# Nanobody designs against a DUF2934 domain-containing protein

Target, a DUF2934 domain-containing protein from Alphaproteobacteria: MSKVIEDAKQALAHLKAGGYSLGAEWEHAHALCQDHEGEQIHDRIHALCHRIEGDIGNAAYWDRRGNQRSPEIPFEEEAALLEAQL

Starting nanobody (VHH): QVQLVESGGGLVQAGGSLRLSCAASGSISSTNLRGWYRQAPGKQRELVATITNTGSIIYADSVKGRFTISRDNAKNTVYLQMNSLKPEDTAVYYCRHVLLGLVNIIPYWGQGTQVTVSS

Computed backbone of the complex, before any changes:
Amino acid sequence: MSKVIEDAKQALAHLKAGGYSLGAEWEHAHALCQDHEGEQIHDRIHALCHRIEGDIGNAAYWDRRGNQRSPEIPFEEEAALLEAQL
Amino acid sequence: QVQLVESGGGLVQAGGSLRLSCAASGSISSTNLRGWYRQAPGKQRELVATITNTGSIIYADSVKGRFTISRDNAKNTVYLQMNSLKPEDTAVYYCRHVLLGLVNIIPYWGQGTQVTVSS
């Protein structure tokens, strides 16, 4: 449980550091979420990764896995709300 | 439903200060993001500052060190202290409130308050 939370915080920090765009920071965040598939917070962060990528189909898949409707807010707000859930 | 009441805008000379307030009423979840965006004539609405229920804060680079966001949970109010104001800060400032429901994200906007910074 502690690792799940720490890795989620790190994934969100990576996305912020990468300016919510594709690149090395995005790759790190995405990999962290892949390590915790099935954990709701990670599945929601995973969906955010695919929204940033522009892969709407994959984003919707991970939204469903994370028990949420697809958010329609700026990435930085979505990330801040995800952090607030930790 | 959430209702937002903004106050504190107005006309001020460059170098001056203003304090914006945004009171929220109605049903409010424990997980939320509150803040301010602004829109100058001919420009897109841009983030100024946000604060979450856990105290995490974001500032736009253009306002860091000059603006301070804070919240008073007892009054369900968020504040933006704007110091060292510049003419380029002139804009309509919109209160932003984003609620996390069980499966939904529910965004709200205030009606906007004009801030005008004269030289």

The site combined a loop stretch of the target (N67 to P74) with a helical one (E76 to Q85). The nanobody's CDR3 reached both, while CDR1, CDR2 and framework Y37 met the helix. Numbering is sequential along each chain.

All structures and binding effects here were computed, and none was measured. Each design was compared with the template, the best design up to that point. Mutated residues always belong to the nanobody.

## T31->A + L33->I + S56->N + N104->D

L33 lay against target E77 and L81, and S56 hydrogen-bonded to E83. T31 grazed the helix and N104 grazed R69. This design was predicted to bind far worse. It gave no reliable complex, so the loss could not be traced to particular contacts.

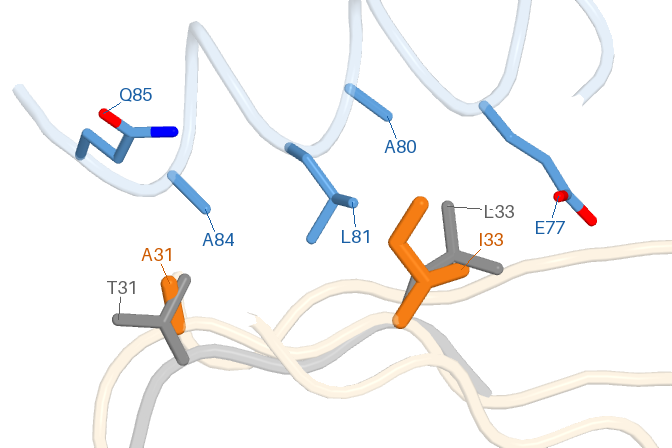
L33->I and T31->A near target E77, L81 and A84, with old side chains gray, new ones orange and target residues blue. In every panel, a dashed line is a polar contact in that particular model; the text counts only contacts that most of the models share.

## V103->I + I105->V

In CDR3, V103 touched target N67 and made a backbone hydrogen bond with R69, while I105 covered P71, I73 and L81. The pair was expected to give a stronger binder and became the template. I103 kept its contacts and added packing against R69. V105 gave up L81, but nanobody V98 now reached I73, so the shorter side chain may have let CDR3 settle differently.

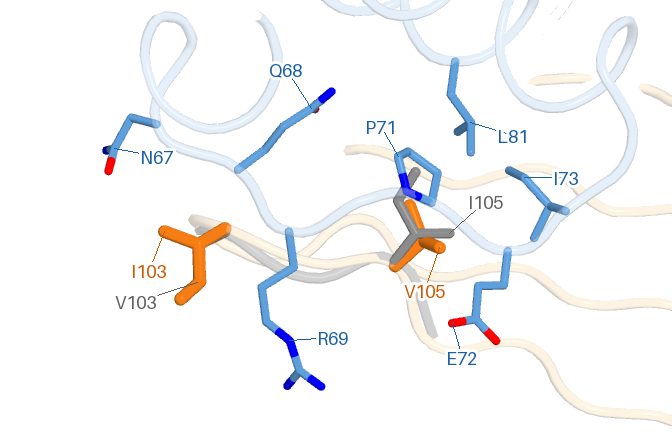
I105->V and V103->I beside target N67, R69, P71, I73 and L81.

## V98->Y + L100->G + I103->V + V105->I

V98 sat against target I73 and L81, L100 against Q85, and I103 and V105 along the loop. Predicted binding was much worse, with no dependable pose. Two mutations merely restored starting residues, which suggests that tyrosine crowded the hydrophobic patch or that glycine removed useful support.

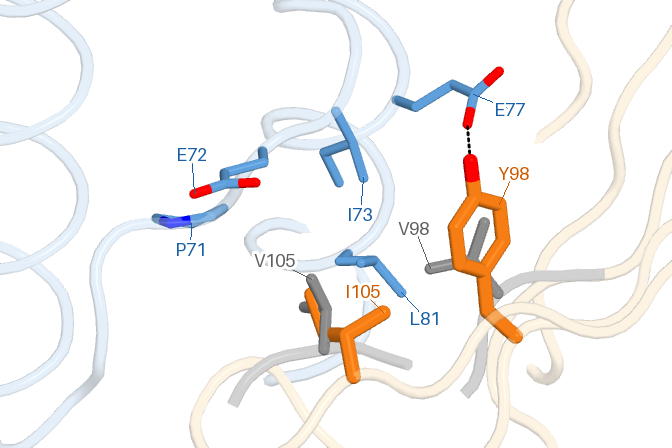
V98->Y and V105->I near target P71, I73 and L81.

## T31->V + N32->V + S56->Y + I103->W

T31 and N32 only skimmed the target helix, S56 bonded to E83, and I103 lay against N67 and R69. The result was expected to be a far weaker binder. V32 reached L81, Y56 met A80 and E83 without the hydrogen bond, and W103 kept the loop contacts. However, V98 and L100 lost their packing, perhaps because the bulkier residues displaced CDR3.

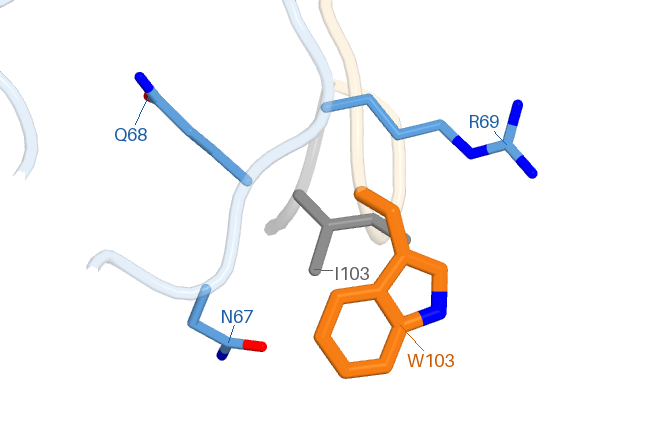
I103->W beside target N67, Q68 and R69.

## N32->Y + T52->Y + R96->K + V105->L

R96 formed a salt bridge with target E77. T52 rested on A80, V105 on P71 and I73, and N32 brushed L81. The design was predicted to bind far worse and could not be placed reliably. Lysine keeps the charge but lacks arginine's reach and forked tip, though the three enlarged side chains could equally have been responsible.

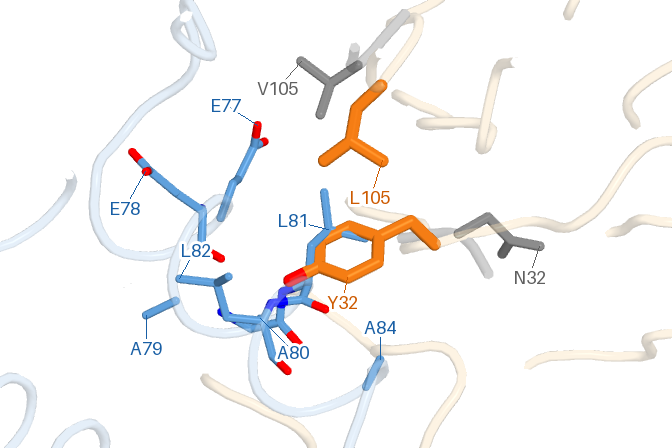
V105->L and N32->Y, laid onto the template's pose, near target E77, A80 and L81.

## T31->I + T54->I + S56->T + I103->Q

T31 lightly touched target L81 and A84, T54 rested on A84, S56 bonded to E83, and I103 held the loop. This combination was predicted to bind better and became the template. I31 now lay against A84 and Q85, and I54 against E83 and A84. T56 added packing to the E83 hydrogen bond, while Q103 traded R69 packing for a hydrogen bond to N67. Fuller coverage of the helix end probably helped, since small A84 leaves room for larger hydrophobic partners.

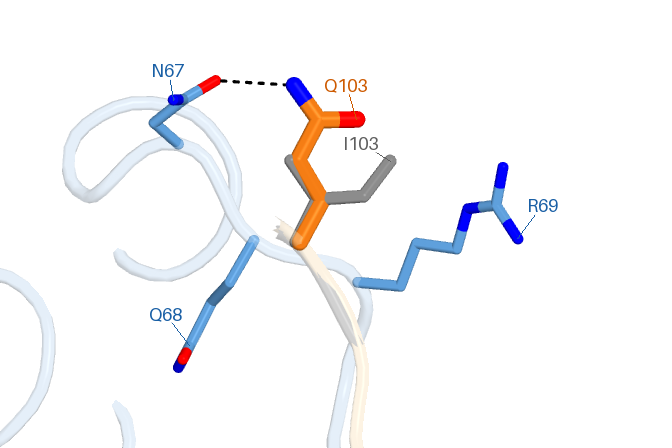
I103->Q beside target N67, Q68 and R69.

## N32->L + R96->L

N32 made only glancing contact with target L81, whereas R96 paired with E77. A far weaker binder was expected, and no convincing complex emerged. Leucine cannot balance the glutamate's charge, making the loss of arginine the likelier cause.

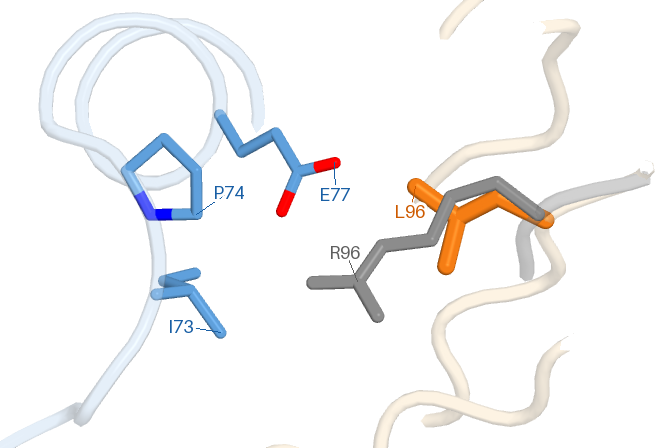
R96->L, laid onto the template's pose, near target I73, P74 and E77.

## G101->L + L102->G + Q103->I + V105->I

G101 had no lasting target contact and L102 grazed R44 and N67. Q103 bonded to N67, and V105 covered P71 and I73. Binding was predicted to be worse. I103 exchanged the N67 hydrogen bond for wider packing, I105 kept the same partners, and N104 gained a hydrogen bond to R69. These contacts did not explain the decline, but moving the glycine may have strained the CDR3 turn.

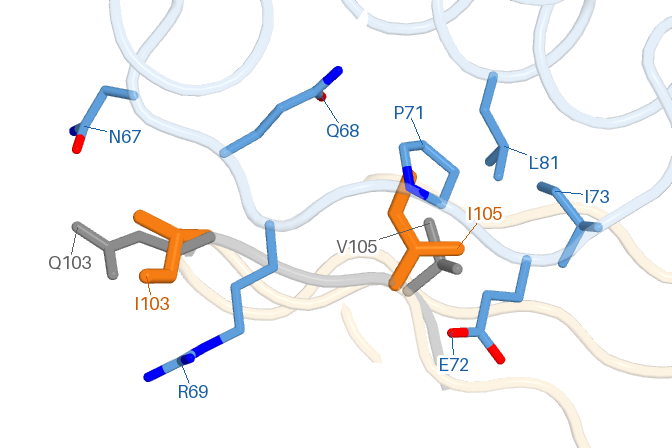
Q103->I and V105->I along target N67 to I73 and near L81.

## L33->I + I54->T + Q103->I + N104->D

L33 contacted target E77 and L81, I54 covered E83 and A84, Q103 bonded to N67, and N104 skimmed R69. The design was expected to be a much weaker binder. I33 kept its partners, and although I103 lost the N67 bond, D104 gained a salt bridge with R69. Meanwhile T54 hardly reached A84, T52 left A80 and T56 left E83. The loosening of CDR2 probably outweighed the new charge pair.

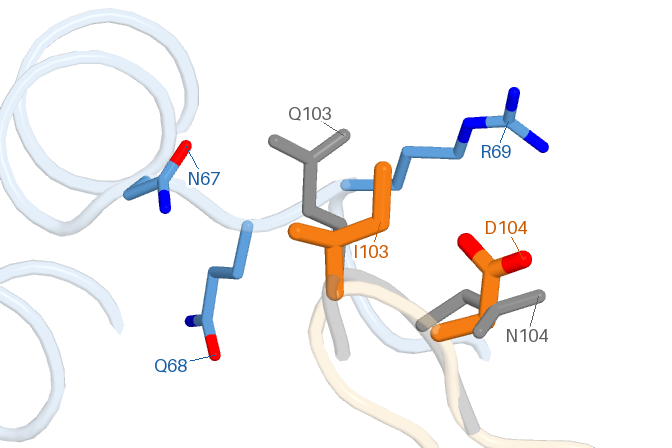
Q103->I and N104->D beside target N67, Q68 and R69.

## N53->S + I54->T + V98->I + N104->F

I54 lay against target E83 and A84, and V98 against I73 and L81. N53 and N104 were at the margins. This design was predicted to bind far worse. S53 and F104 stayed peripheral, I98 added E77, and T54 retained only A84. Thinner coverage at 54 or crowding at 98 may have contributed, but the contact changes were small for so large a drop.

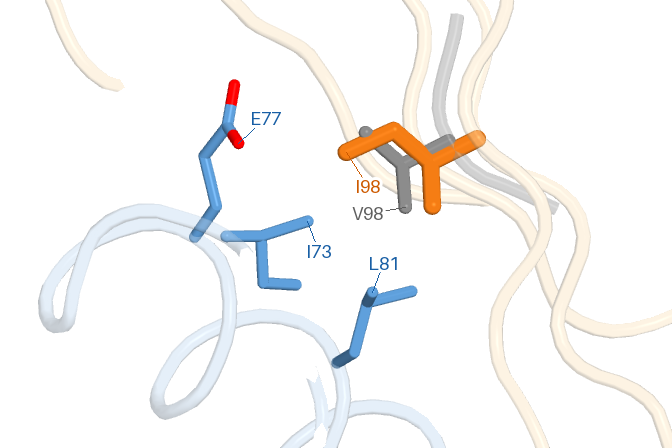
V98->I near target I73, E77 and L81.

## I31->T + Q103->V

I31 covered target A84 and Q85, and Q103 hydrogen-bonded to N67. Restoring both starting residues was expected to yield a weaker binder. T31 only grazed the helix, and T56 lost its packing against E83. V103 kept the backbone bond to R69 but could not bond to N67. Losses at either end of the site could account for the result.

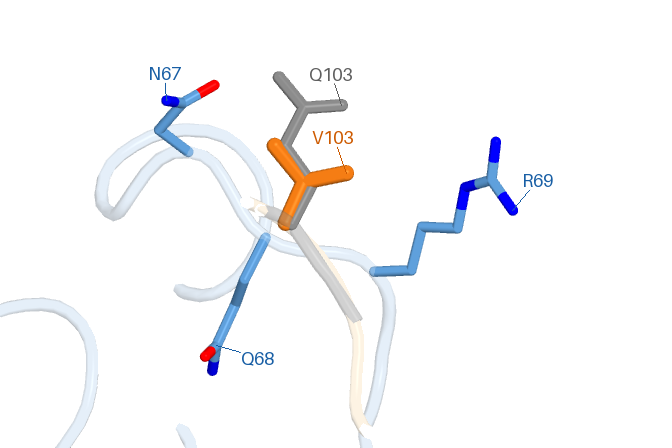
Q103->V beside target N67, Q68 and R69.

## N53->Q + I54->G

N53 brushed target A84, while I54 lay against both E83 and A84. The pair was predicted to bind much worse and gave no trustworthy pose. Glycine probably left the helix end uncovered and made CDR2 more flexible.

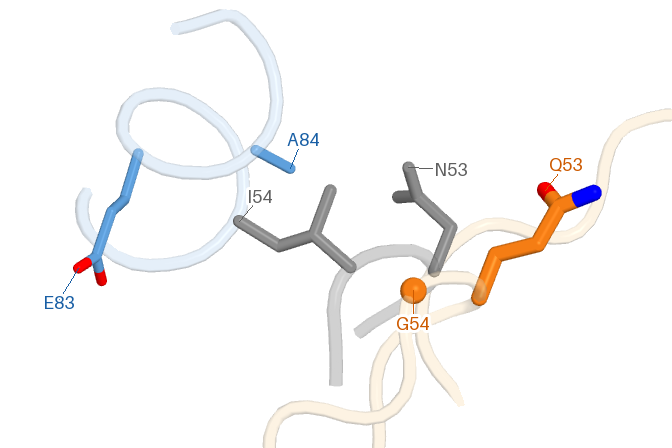
I54->G and N53->Q near target E83 and A84.

## T56->P + L102->F

T56 both touched and hydrogen-bonded to target E83, and L102 skimmed R44 and N67. The design was expected to be a weaker binder. F102 remained marginal. P56 still touched E83 but, having no donor, lost the hydrogen bond. I31 also left A84 and I54 left E83, suggesting that proline disturbed the neighboring fit.

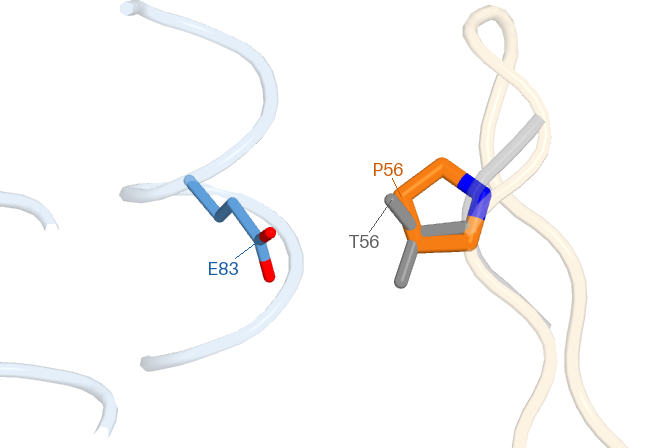
T56->P beside target E83.

## L33->G + I54->S

L33 lay against target E77 and L81, and I54 against E83 and A84. Predicted binding was far worse, and no reliable complex formed. Removing two hydrophobic side chains likely stripped too much surface from the contact with the helix.

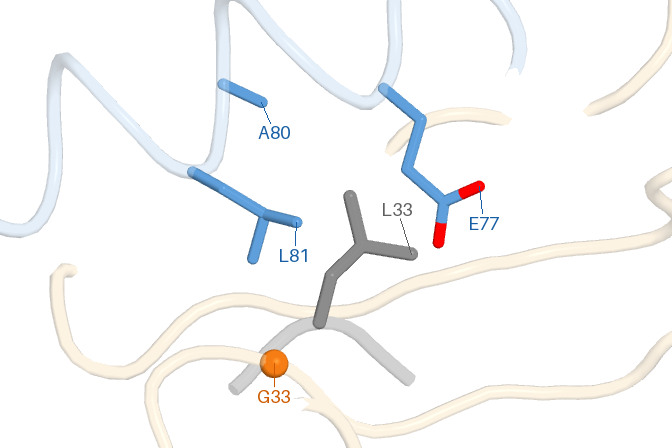
L33->G near target E77, A80 and L81.

## I58->L + R96->F

I58 lightly touched target E76 and A80, and R96 supplied the E77 salt bridge. This pair was expected to make a far weaker binder, with no credible pose. Phenylalanine offers bulk without charge, so E77 probably lacked a suitable partner.

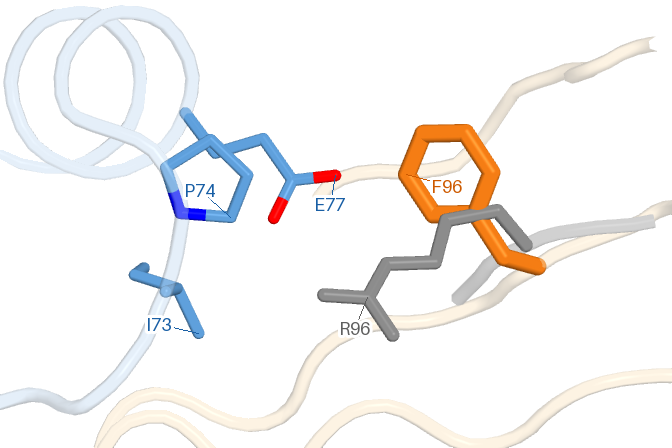
R96->F, laid onto the template's pose, near target I73, P74 and E77.

## R34->M + L99->Q + L102->D + Q103->I

R34 and L99 had no persistent target contact, L102 grazed R44 and N67, and Q103 bonded to N67. The design was predicted to bind better and became the template. I103 lay against N67 and R69 and kept the backbone bond. M34 and Q99 stayed off the target, and D102 only brushed R44. Attraction to that arginine or a better CDR3 shape may have helped, but the contacts did not settle the cause.

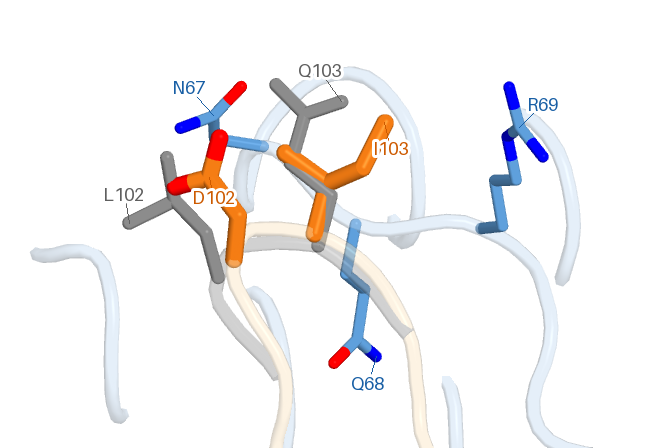
Q103->I and L102->D near target N67, Q68 and R69.

## The best design

That last template was the best overall. It had a confidently modelled interface and was predicted to bind far better than the start. It carried T31->I + R34->M + T54->I + S56->T + L99->Q + L102->D + V103->I + I105->V.

Final sequence: QVQLVESGGGLVQAGGSLRLSCAASGSISSINLMGWYRQAPGKQRELVATITNIGTIIYADSVKGRFTISRDNAKNTVYLQMNSLKPEDTAVYYCRHVQLGDINVIPYWGQGTQVTVSS

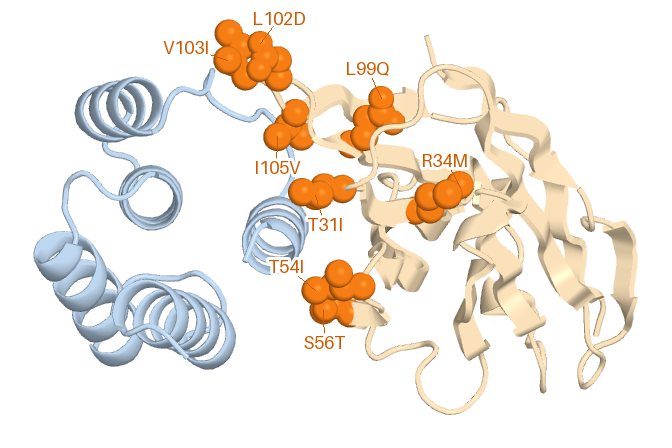
The final complex, with the target pale blue, the nanobody pale orange and side chains that differ from the start as orange spheres.

## What this target wants

The predictions favor polar partners for two target glutamates. E77 took a salt bridge from nanobody R96 and a hydrogen bond from Y37, and every design that replaced R96 lost a reliable pose. E83 suited a small hydroxyl side chain at 56.

Around these, the models favor medium-sized aliphatic residues: nanobody L33 and V98 against target L81, V105 against P71 and I73, L100 against Q85, and I31 and I54 over A84. Position 103 kept its backbone bond to target R69 with several side chains, and both isoleucine and glutamine appeared in improved designs.

The predictions argue against shrinking 33 or 54, placing proline at 56, or introducing aromatics into the close-fitting positions. Because mutations always came in groups, these preferences are inferences from recurring patterns and modelled contacts.